A phenylalanine on one of the target's helices sits amid a greasy patch of tryptophan, proline and leucine side chains, flanked by positive charges and a short strand. The target is a bacterial DUF3291 domain-containing protein, and the binder is a three-helix minibinder of 86 residues. All the structures and outcomes here come from computation, and none has been measured.

Target: MPVVSVTRLRLRSAWFLPAFLFHAIRSQLQSKRAAGNISTQVLNDANLAFWTLTVWRDKDAMRAYMISGAHKTAMPKLMAWCDEAAMADWTQDHPAPPSWADAHKRLIAEGRRSKVRQPSRRQLDFVIPPPRA

Starting binder: DDEEYFDHFEEEVFEEARELLKENDEDPREAAFIIRLVKKIFFFLFYLRSNGGGGGDEDALDRAIRRFVDAIFSEVEEFDRDSRDD

Folding the sequences together gives this model.
């Protein structure tokens, strides 16, 4: 059963862009090349927010990617750089990626917040603005 | 303080990038490409710092950053496509 993962991260300052993008670019390339990856899409949103939408052949493929490589190395740093971080994953019976609007709806309905060090009010209240594509 | 943080970030980012690419990335073309992109991002932020002190239009600044980052992501897609054509 294919698995979809959506993540939204917001940087609390533009000064973190070089470090963030170094890891984000490595993660994007590694995810596209990872065993079981069906698709990887990123969205450059307003207000220093970045969305990642990945589709995997199964949950094991997604987990293997999440716990390795650039993704694993970046996670502790992301908690310091971001003031908003939320993610969701779910199974579906087809491999096609959802729209950004549908991924946002899932994130609101089923998502979970990562523990960022300096959360924004939106993070504390679990308020996630819609993506602006 | 942000300026001091940024200066430490520059040294830390390049050193960390070198170490990670040495250990986890065996493609020297990709390593060089990523480092070049990080340098572009650094110079862009330096430009904004040097020229942004009187502006204060947050929407205009956000649009400038988005356009720049969009260009960065476009370069990544082009690199990825070209690398797969080898």
């Amino acid at each position: 059963m294919p698995v979809v993962s959506v993540t939204r991260l917001r940087l609390r300052s533009a000064w973190f862009l070089p470090a963030f993008l170094f890891h984000a670019i490595r993660s994007q390339l590694q995810s596209k090349r990872a065993a079981g990856n069906i698709s990887t899409q990123v969205l450059n949103d307003a207000n220093l927010a970045f969305w990642t939408l990945t589709v995997w052949r199964d949950k094991d493929a997604m987990r293997a990617y999440m716990i390795s490589g650039a993704h694993k190395t970046a996670m502790p740093k992301l908690m310091a750089w971001c003031d908003e971080a939320a993610m969701a994953d779910w199974t579906q019976d087809h491999p096609a990626p959802p729209s950004w609007a549908d991924a946002h709806k899932r994130l609101i309905a089923e998502g979970r917040r990562s523990k960022v060090r300096q959360p924004s009010r939106r993070q504390l209240d679990f308020v996630i603005p819609p993506p602006r594509a | 303080d942000d300026e001091e943080y940024f200066d430490h970030f520059e040294e830390e980012v390049f050193e960390e990038a070198r170490e990670l690419l040495k250990e986890n990335d065996e493609d020297p073309r990709e390593a060089a490409f990523i480092i070049r992109l990080v340098k572009k991002i650094f110079f862009f932020l330096f430009y904004l710092r040097s020229n942004g002190g009187g502006g204060g239009d947050e929407d205009a600044l956000d649009r400038a950053i988005r356009r720049f980052v969009d260009a960065i992501f476009s370069e990544v897609e082009e690199f990825d496509r070209d690398s797969r054509d080898d």

Each mutant is compared with the parent, meaning the best design so far, and every swap is made in the binder.

What happens with alanine in place of Glu16, a first-helix residue that hydrogen bonds to the target's His23 and forms a salt bridge with its Lys77? The mutant ranks about the same, so the parent stays. Alanine rests against the target's Phe22, while the binder's Glu12 takes over the salt bridge, which may cover the loss.

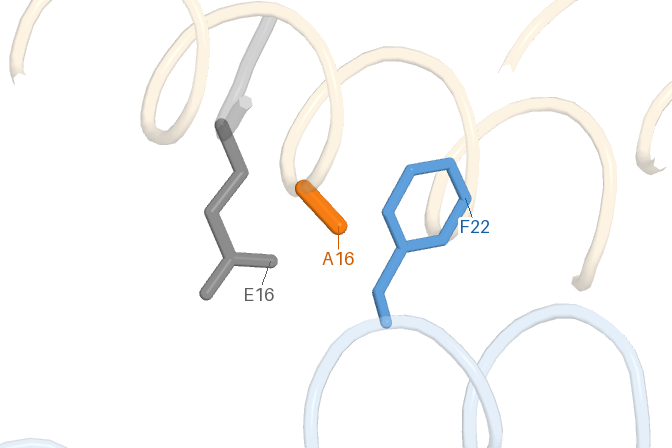
Alanine in place of Glu16 beside the target's Phe22, with the old side chain gray, the new one orange and the target's residues blue. Only one of the repeated predictions is pictured each time, with dashes for its possible hydrogen bonds; the text follows the consensus of the predictions, so the two can differ.

Earlier in that helix, Tyr5 touches the target's Phe16, and Phe9 touches both Phe16 and Ala19. How does the design fare with phenylalanine in place of Tyr5 and histidine in place of Phe9? It ranks better and becomes the parent. Neither new residue keeps a steady contact, though the binder's Phe42 now meets the target's Pro18. The contacts do not readily explain the gain.

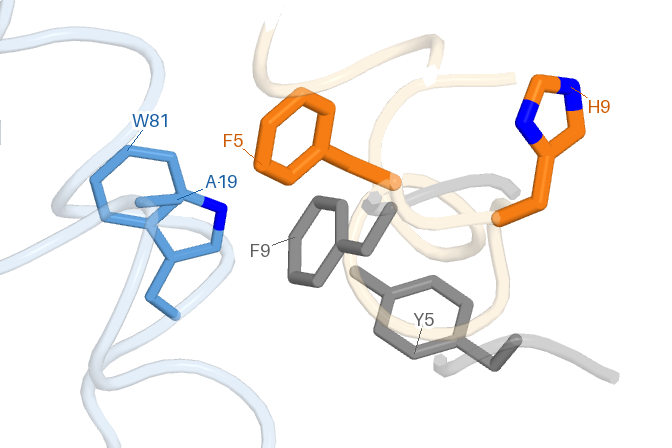
Histidine in place of Phe9 and phenylalanine in place of Tyr5, with the target's Ala19 and Trp81.

What about glutamine in place of Glu3, which grazes the target's Arg12, and tyrosine in place of Glu26, a loop residue paired with the target's Arg26? This mutant ranks lower. Both new side chains lack a lasting partner, and the binder's Leu20 leaves the target's Phe22 and Thr73. That lost packing may matter, but the two swaps cannot be judged separately.

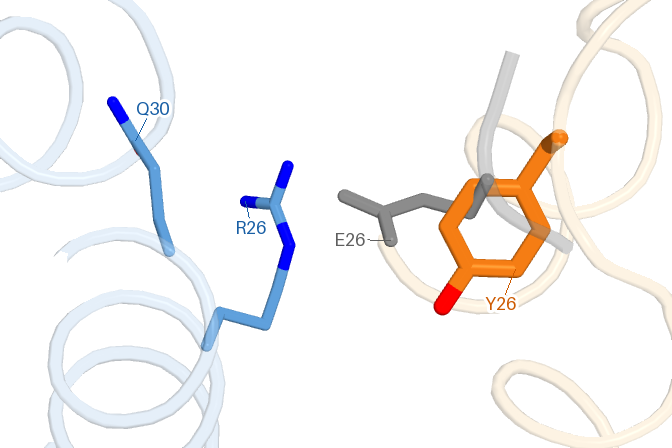
Tyrosine in place of Glu26, near the target's Arg26 and Gln30.

Phe5 has no regular partner, while Ile34, in the second helix, lies against the target's Phe22. What comes of methionine in place of Phe5 and glutamine in place of Ile34? The design ranks worse. Methionine reaches the target's Trp15, but glutamine makes no steady contact. A polar amide is plausibly a poorer neighbor for the Phe22 ring than isoleucine.

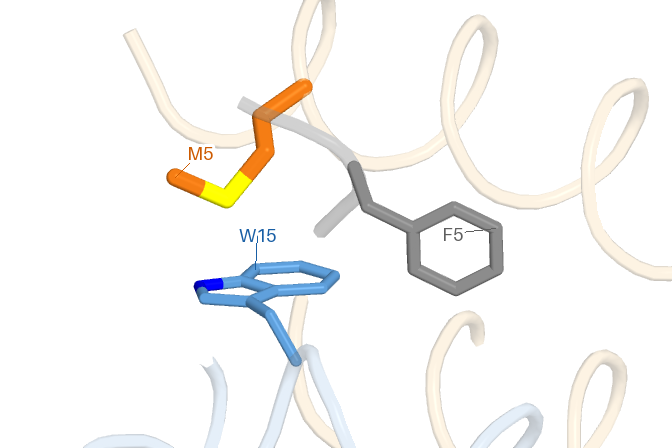
Methionine in place of Phe5, with the target's Trp15.

The binder's Leu21 touches the target's Phe22, Ile41 sits against its Leu17, Pro18 and Leu21, and Asp70 hydrogen bonds to its Asn44. What follows from isoleucine in place of Leu21, lysine in place of Ile41 and tyrosine in place of Asp70? The mutant ranks far lower. Isoleucine keeps the Phe22 contact, but lysine loses the greasy patch and tyrosine only brushes Asn44. A charge facing nonpolar residues and a missing hydrogen bond are both likely costs.

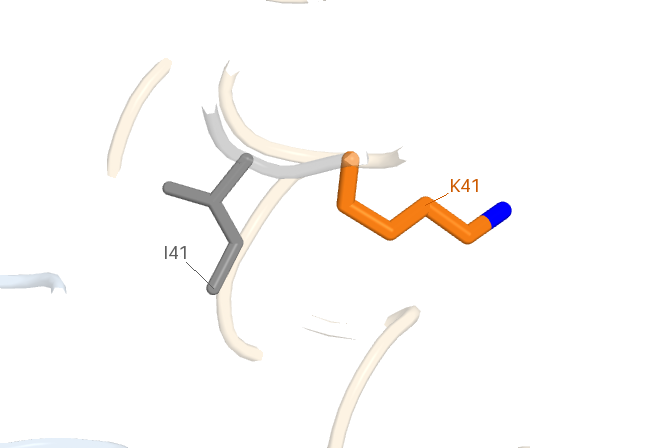
Lysine in place of Ile41, with no target residue near enough to draw.

And threonine in place of Ile41 alone, facing the same Leu17, Pro18 and Leu21 of the target? This ranks higher and is the new parent. Threonine keeps the same partners, so the contacts leave the gain unexplained. Branched like isoleucine but smaller, it may simply fit the space more easily.

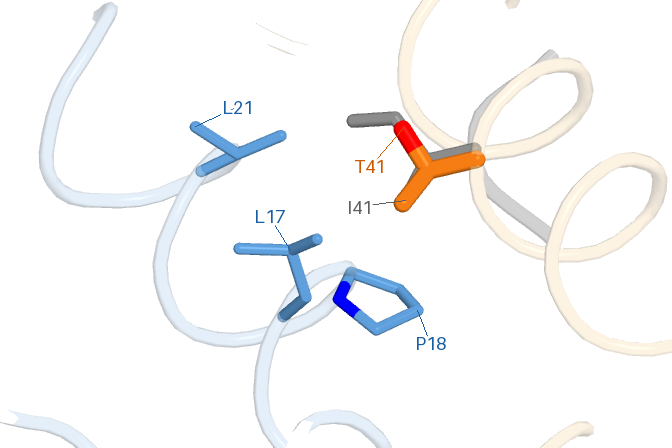
Threonine in place of Ile41, with the target's Leu17, Pro18 and Leu21.

Phe6 lies on the target's Trp15, Glu16 pairs with its Lys77, and Asp62, in the third helix, touches its Ala46 and bonds to the backbone of its Asn47. Where do lysine in place of Phe6, tryptophan in place of Glu16 and asparagine in place of Asp62 leave the design? It ranks level with the parent, which stays. Lysine still touches Trp15, asparagine bonds to Asn47, and tryptophan spreads over the target's Ala19, Phe22, Lys77 and Trp81. The added packing may just offset the lost salt bridge.

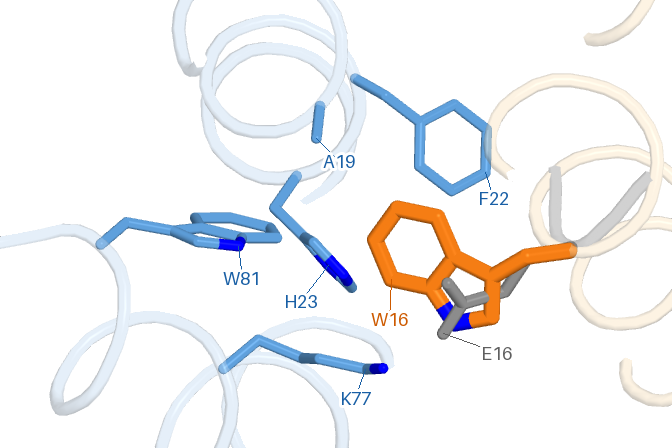
Tryptophan in place of Glu16, among the target's Ala19, Phe22, His23, Lys77 and Trp81.

Glu26 pairs with the target's Arg26, Glu30 touches its Leu29 and pairs with its Arg33, and Asp70 bonds to its Asn44. What is the effect of arginine in place of Glu26, methionine in place of Glu30 and serine in place of Asp70? The result ranks far worse. The binder shifts, arginine and methionine find no steady partners, and serine scarcely reaches Asn44. Removing acids from a positive surface while adding a like charge probably contributes.

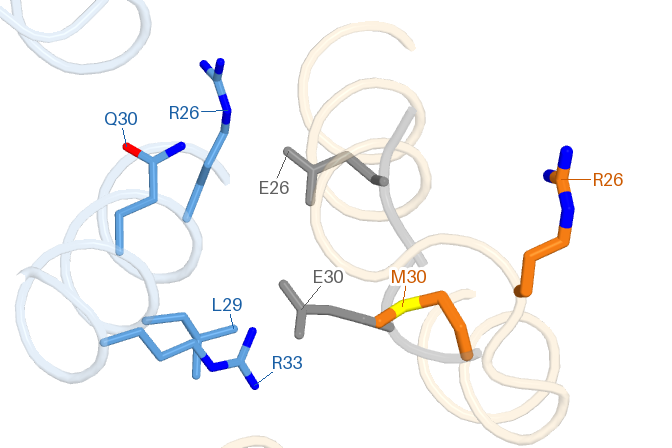
Methionine in place of Glu30 and arginine in place of Glu26, with the target's Arg26, Leu29, Gln30 and Arg33.

Asp62 meets the target's Ala46 and Asn47, and Phe73 covers its Leu21, Val42, Asn44 and Phe50. How do leucine in place of Asp62 and tyrosine in place of Phe73 compare? The ranking hardly moves, and the parent is kept. Leucine finds the target's Leu48, and tyrosine holds on to Val42 and Asn44, suggesting that either aromatic ring can serve here.

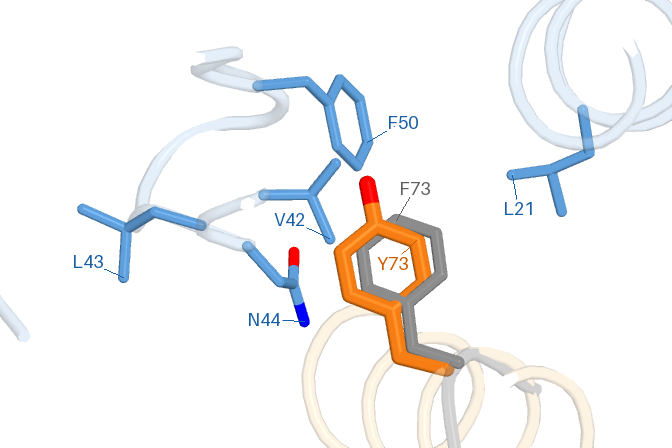
Tyrosine in place of Phe73, with the target's Leu21, Val42, Asn44 and Phe50.

Leu20 touches the target's Phe22 and Thr73, and Val38 also touches Phe22. Arg66 bonds to the backbone of the target's Asn44 and Arg132 and lies along its Asp45 and Ala46. What do isoleucine in place of Leu20, isoleucine in place of Val38 and histidine in place of Arg66 bring? The mutant ranks better, and all three swaps carry forward. Ile20 stays on Phe22, Ile38 spans the target's Pro18, Leu21 and Phe22, and His66 packs against Asn44 while keeping the backbone bonds to it. Fuller coverage of the greasy patch is a plausible reason, though no single swap can be credited.

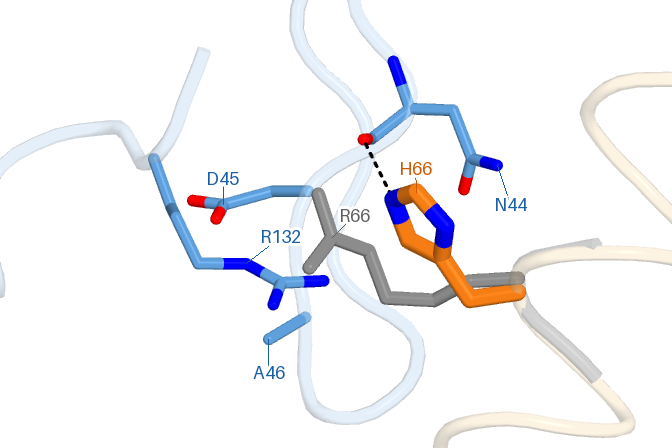
Histidine in place of Arg66, with the target's Asn44, Asp45, Ala46 and Arg132.

The binder's Leu21 rests on the target's Phe22, Glu30 on its Leu29 and Arg33, and Phe73 on its Val42, Asn44 and Phe50. What happens with phenylalanine in place of Leu21, arginine in place of Glu30 and glutamate in place of Phe73? The design ranks lower. Phenylalanine misses Phe22, and arginine keeps Leu29 but not the salt bridge. Glutamate touches Val42 and bonds to the target's Gln28, probably a poor trade for a ring against Phe50.

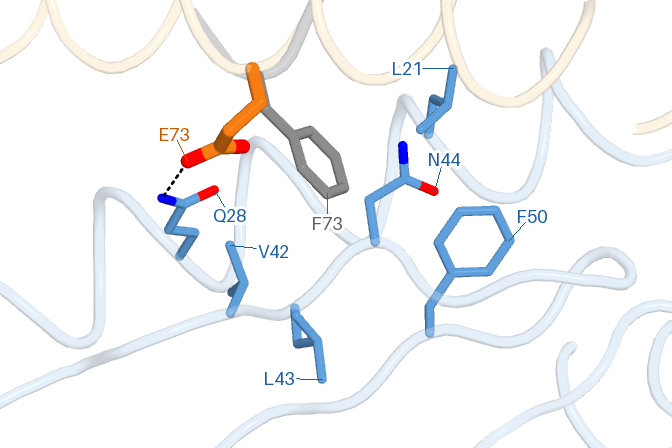
Glutamate in place of Phe73, with the target's Leu21, Gln28, Val42, Asn44 and Phe50.

What about valine in place of Glu16 and lysine in place of Glu26, whose salt bridges run to the target's Lys77 and Arg26 respectively? This pair ranks worse. Valine touches the target's Phe22, His23 and Arg26, lysine has no steady partner, and the binder moves, taking its Ile20 and Leu21 off Phe22. Since earlier mutants did without Glu16, repulsion between lysine and Arg26 is the likelier cause.

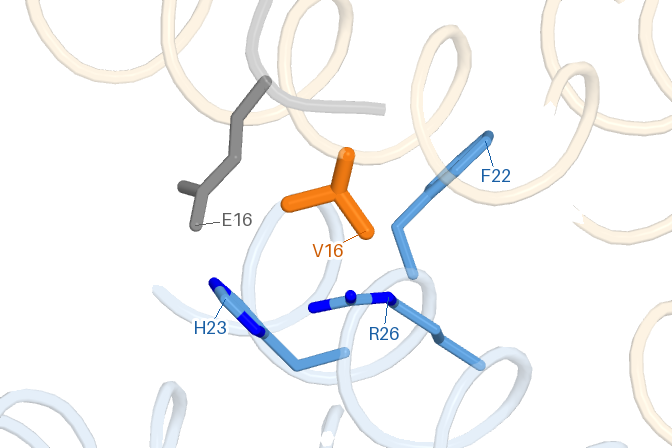
Valine in place of Glu16, with the target's Phe22, His23 and Arg26.

Ala17 touches the target's Phe22, while Ala64 and the terminal Asp86 have no lasting contacts. How does a mutant fare with serine in place of Ala17, arginine in place of Ala64 and glutamine in place of Asp86? It ranks about even, leaving the parent in place. Serine, close to alanine in size, still meets Phe22, and the other two stay clear of the target.

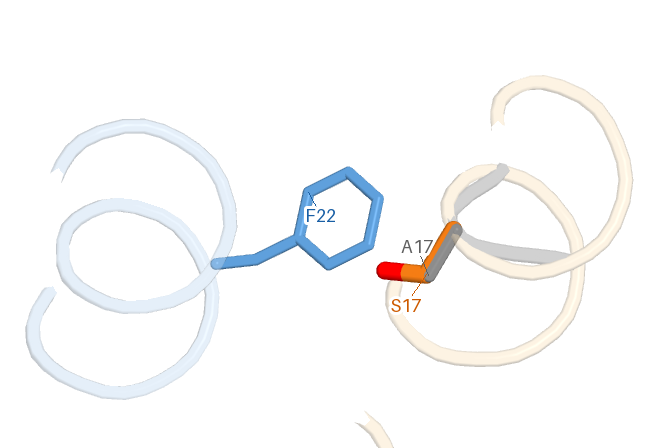
Serine in place of Ala17, beside the target's Phe22.

What does tyrosine in place of Phe79 do, at a third-helix position with no steady contact? The ranking is much the same, and the swap is not kept. Tyrosine reaches the target's Leu29, but the binder already covers that residue, so the touch may add little.

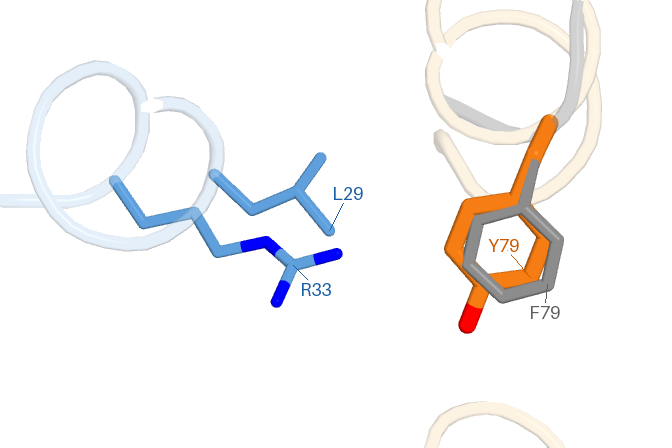
Tyrosine in place of Phe79, with the target's Leu29 and Arg33.

And if tyrosine in place of the unengaged Phe79 comes with valine in place of Glu26, the partner of the target's Arg26? The mutant ranks alongside the parent without replacing it. Tyrosine again meets the target's Leu29, and valine only grazes Arg26. This salt bridge seems dispensable when the replacement is neutral.

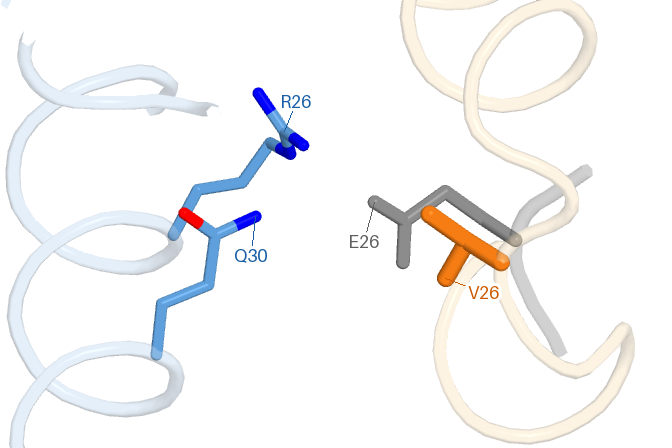
Valine in place of Glu26, with the target's Arg26 and Gln30.

What comes of tyrosine in place of Glu26, again the partner of the target's Arg26, with lysine in place of Arg49, which lies on its Trp15? There is no clear change, and the parent stands. Lysine loses Trp15, but this time tyrosine packs against Arg26 and hydrogen bonds to it. Tyrosine's effect here appears to depend on the rest of the design.

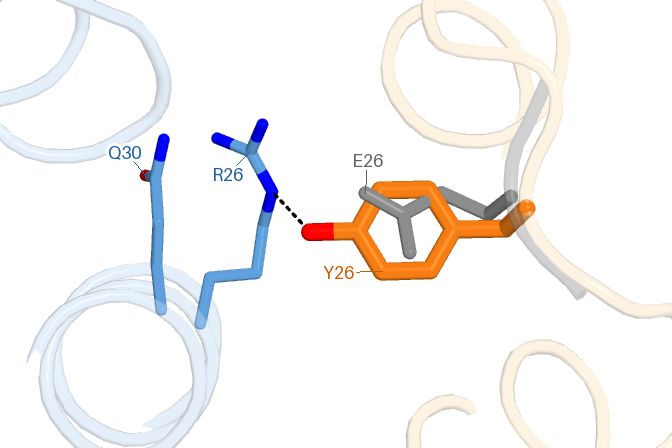
Tyrosine in place of Glu26, next to the target's Arg26 and Gln30.

Neither Glu23, in the first helix, nor Gly56, in a loop, touches the target steadily. Where do arginine in place of Glu23 and methionine in place of Gly56 land? The mutant ranks about the same and is set aside. Neither new residue finds the target, which probably explains the indifference.

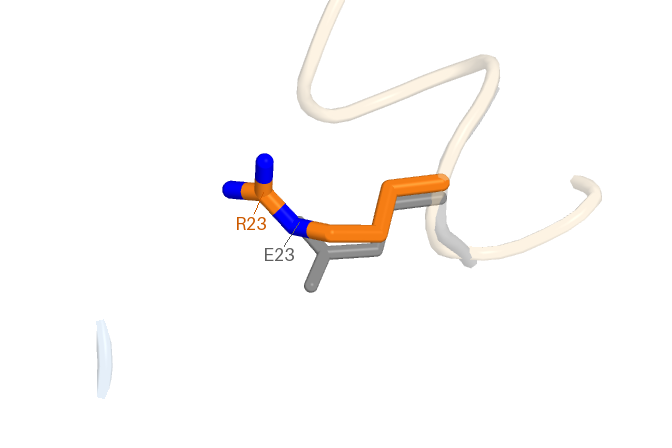
Arginine in place of Glu23, with no target residue close enough to show.

How does serine in place of Ala17, a neighbor of the target's Phe22, combine with tyrosine in place of the contact-free Phe79? The design ranks level, so the parent remains. Serine touches Phe22 and tyrosine the target's Leu29, as before, and the two appear no more useful together than apart.

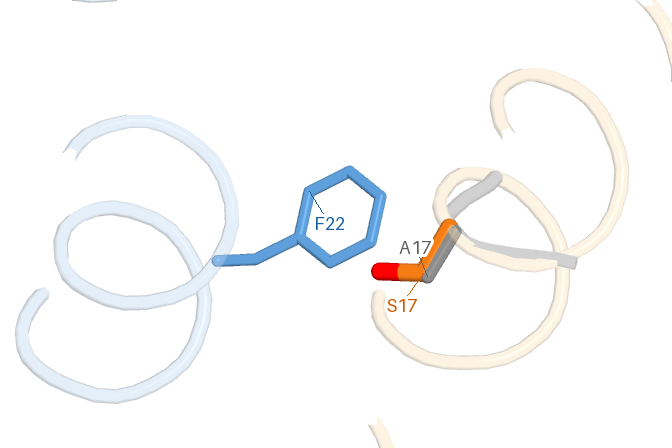
Serine in place of Ala17, with the target's Phe22.

Thr41 touches the target's Leu17 and Pro18, His66 bonds to its Asn44, and Val69 sits among its Leu17, Asn44 and Phe50. What results from tryptophan in place of Thr41, asparagine in place of His66 and tyrosine in place of Val69? The mutant ranks worse, and the binder docks differently. Tryptophan keeps Leu17 and Pro18 and bonds to the backbone of the target's Ala14, asparagine bonds to Asn44, and tyrosine moves to the target's Leu21, Ile25 and Gln28. The large rings probably do not fit the original arrangement.

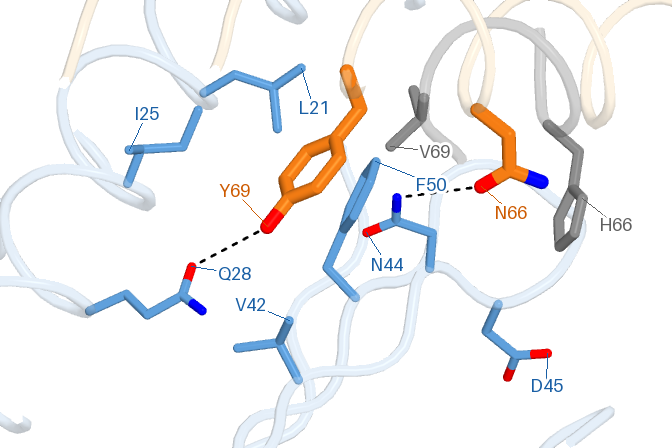
Tyrosine in place of Val69 and asparagine in place of His66, with the target's Leu21, Ile25, Gln28, Asn44 and Phe50.

The best design overall carries Phe5, His9, Ile20, Ile38, Thr41 and His66. It ranks far better than the start, and its interface is predicted with confidence.

Final binder: DDEEFFDHHEEEVFEEAREILKENDEDPREAAFIIRLIKKTFFFLFYLRSNGGGGGDEDALDRAIHRFVDAIFSEVEEFDRDSRDD

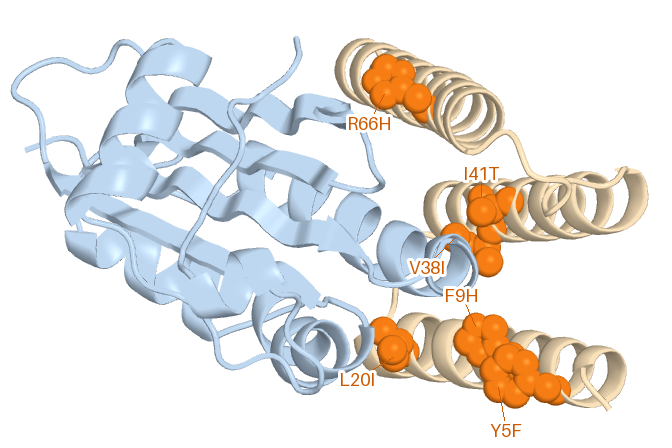
The whole final complex, with the target pale blue, the binder pale orange and the side chains that differ from the start as orange spheres.

The predictions favor nonpolar side chains around the target's Phe22, supplied by the binder's Ile20, Leu21, Ile34 and Ile38, with a small residue at 17. The binder's Phe6, Leu45 and Phe46 cover the target's Trp15. Against the target's Leu17 and Pro18, compact threonine does best at position 41. Along the target's strands, the predictions favor valine at 69, an aromatic ring at 73, and hydrogen bonds to Asn44 from His66 and Asp70. Acids at binder positions 30, 77 and 80 complement the target's Arg33 and Lys32, while 16 and 26 can accept some neutral residues.

They disfavor a positive charge at binder position 26, loss of Glu30 or Asp70, glutamine at 34, a charge at 41 or 73, and bulky rings at 41 and 69. Each of these warnings comes from mutants with several swaps, so each remains an inference.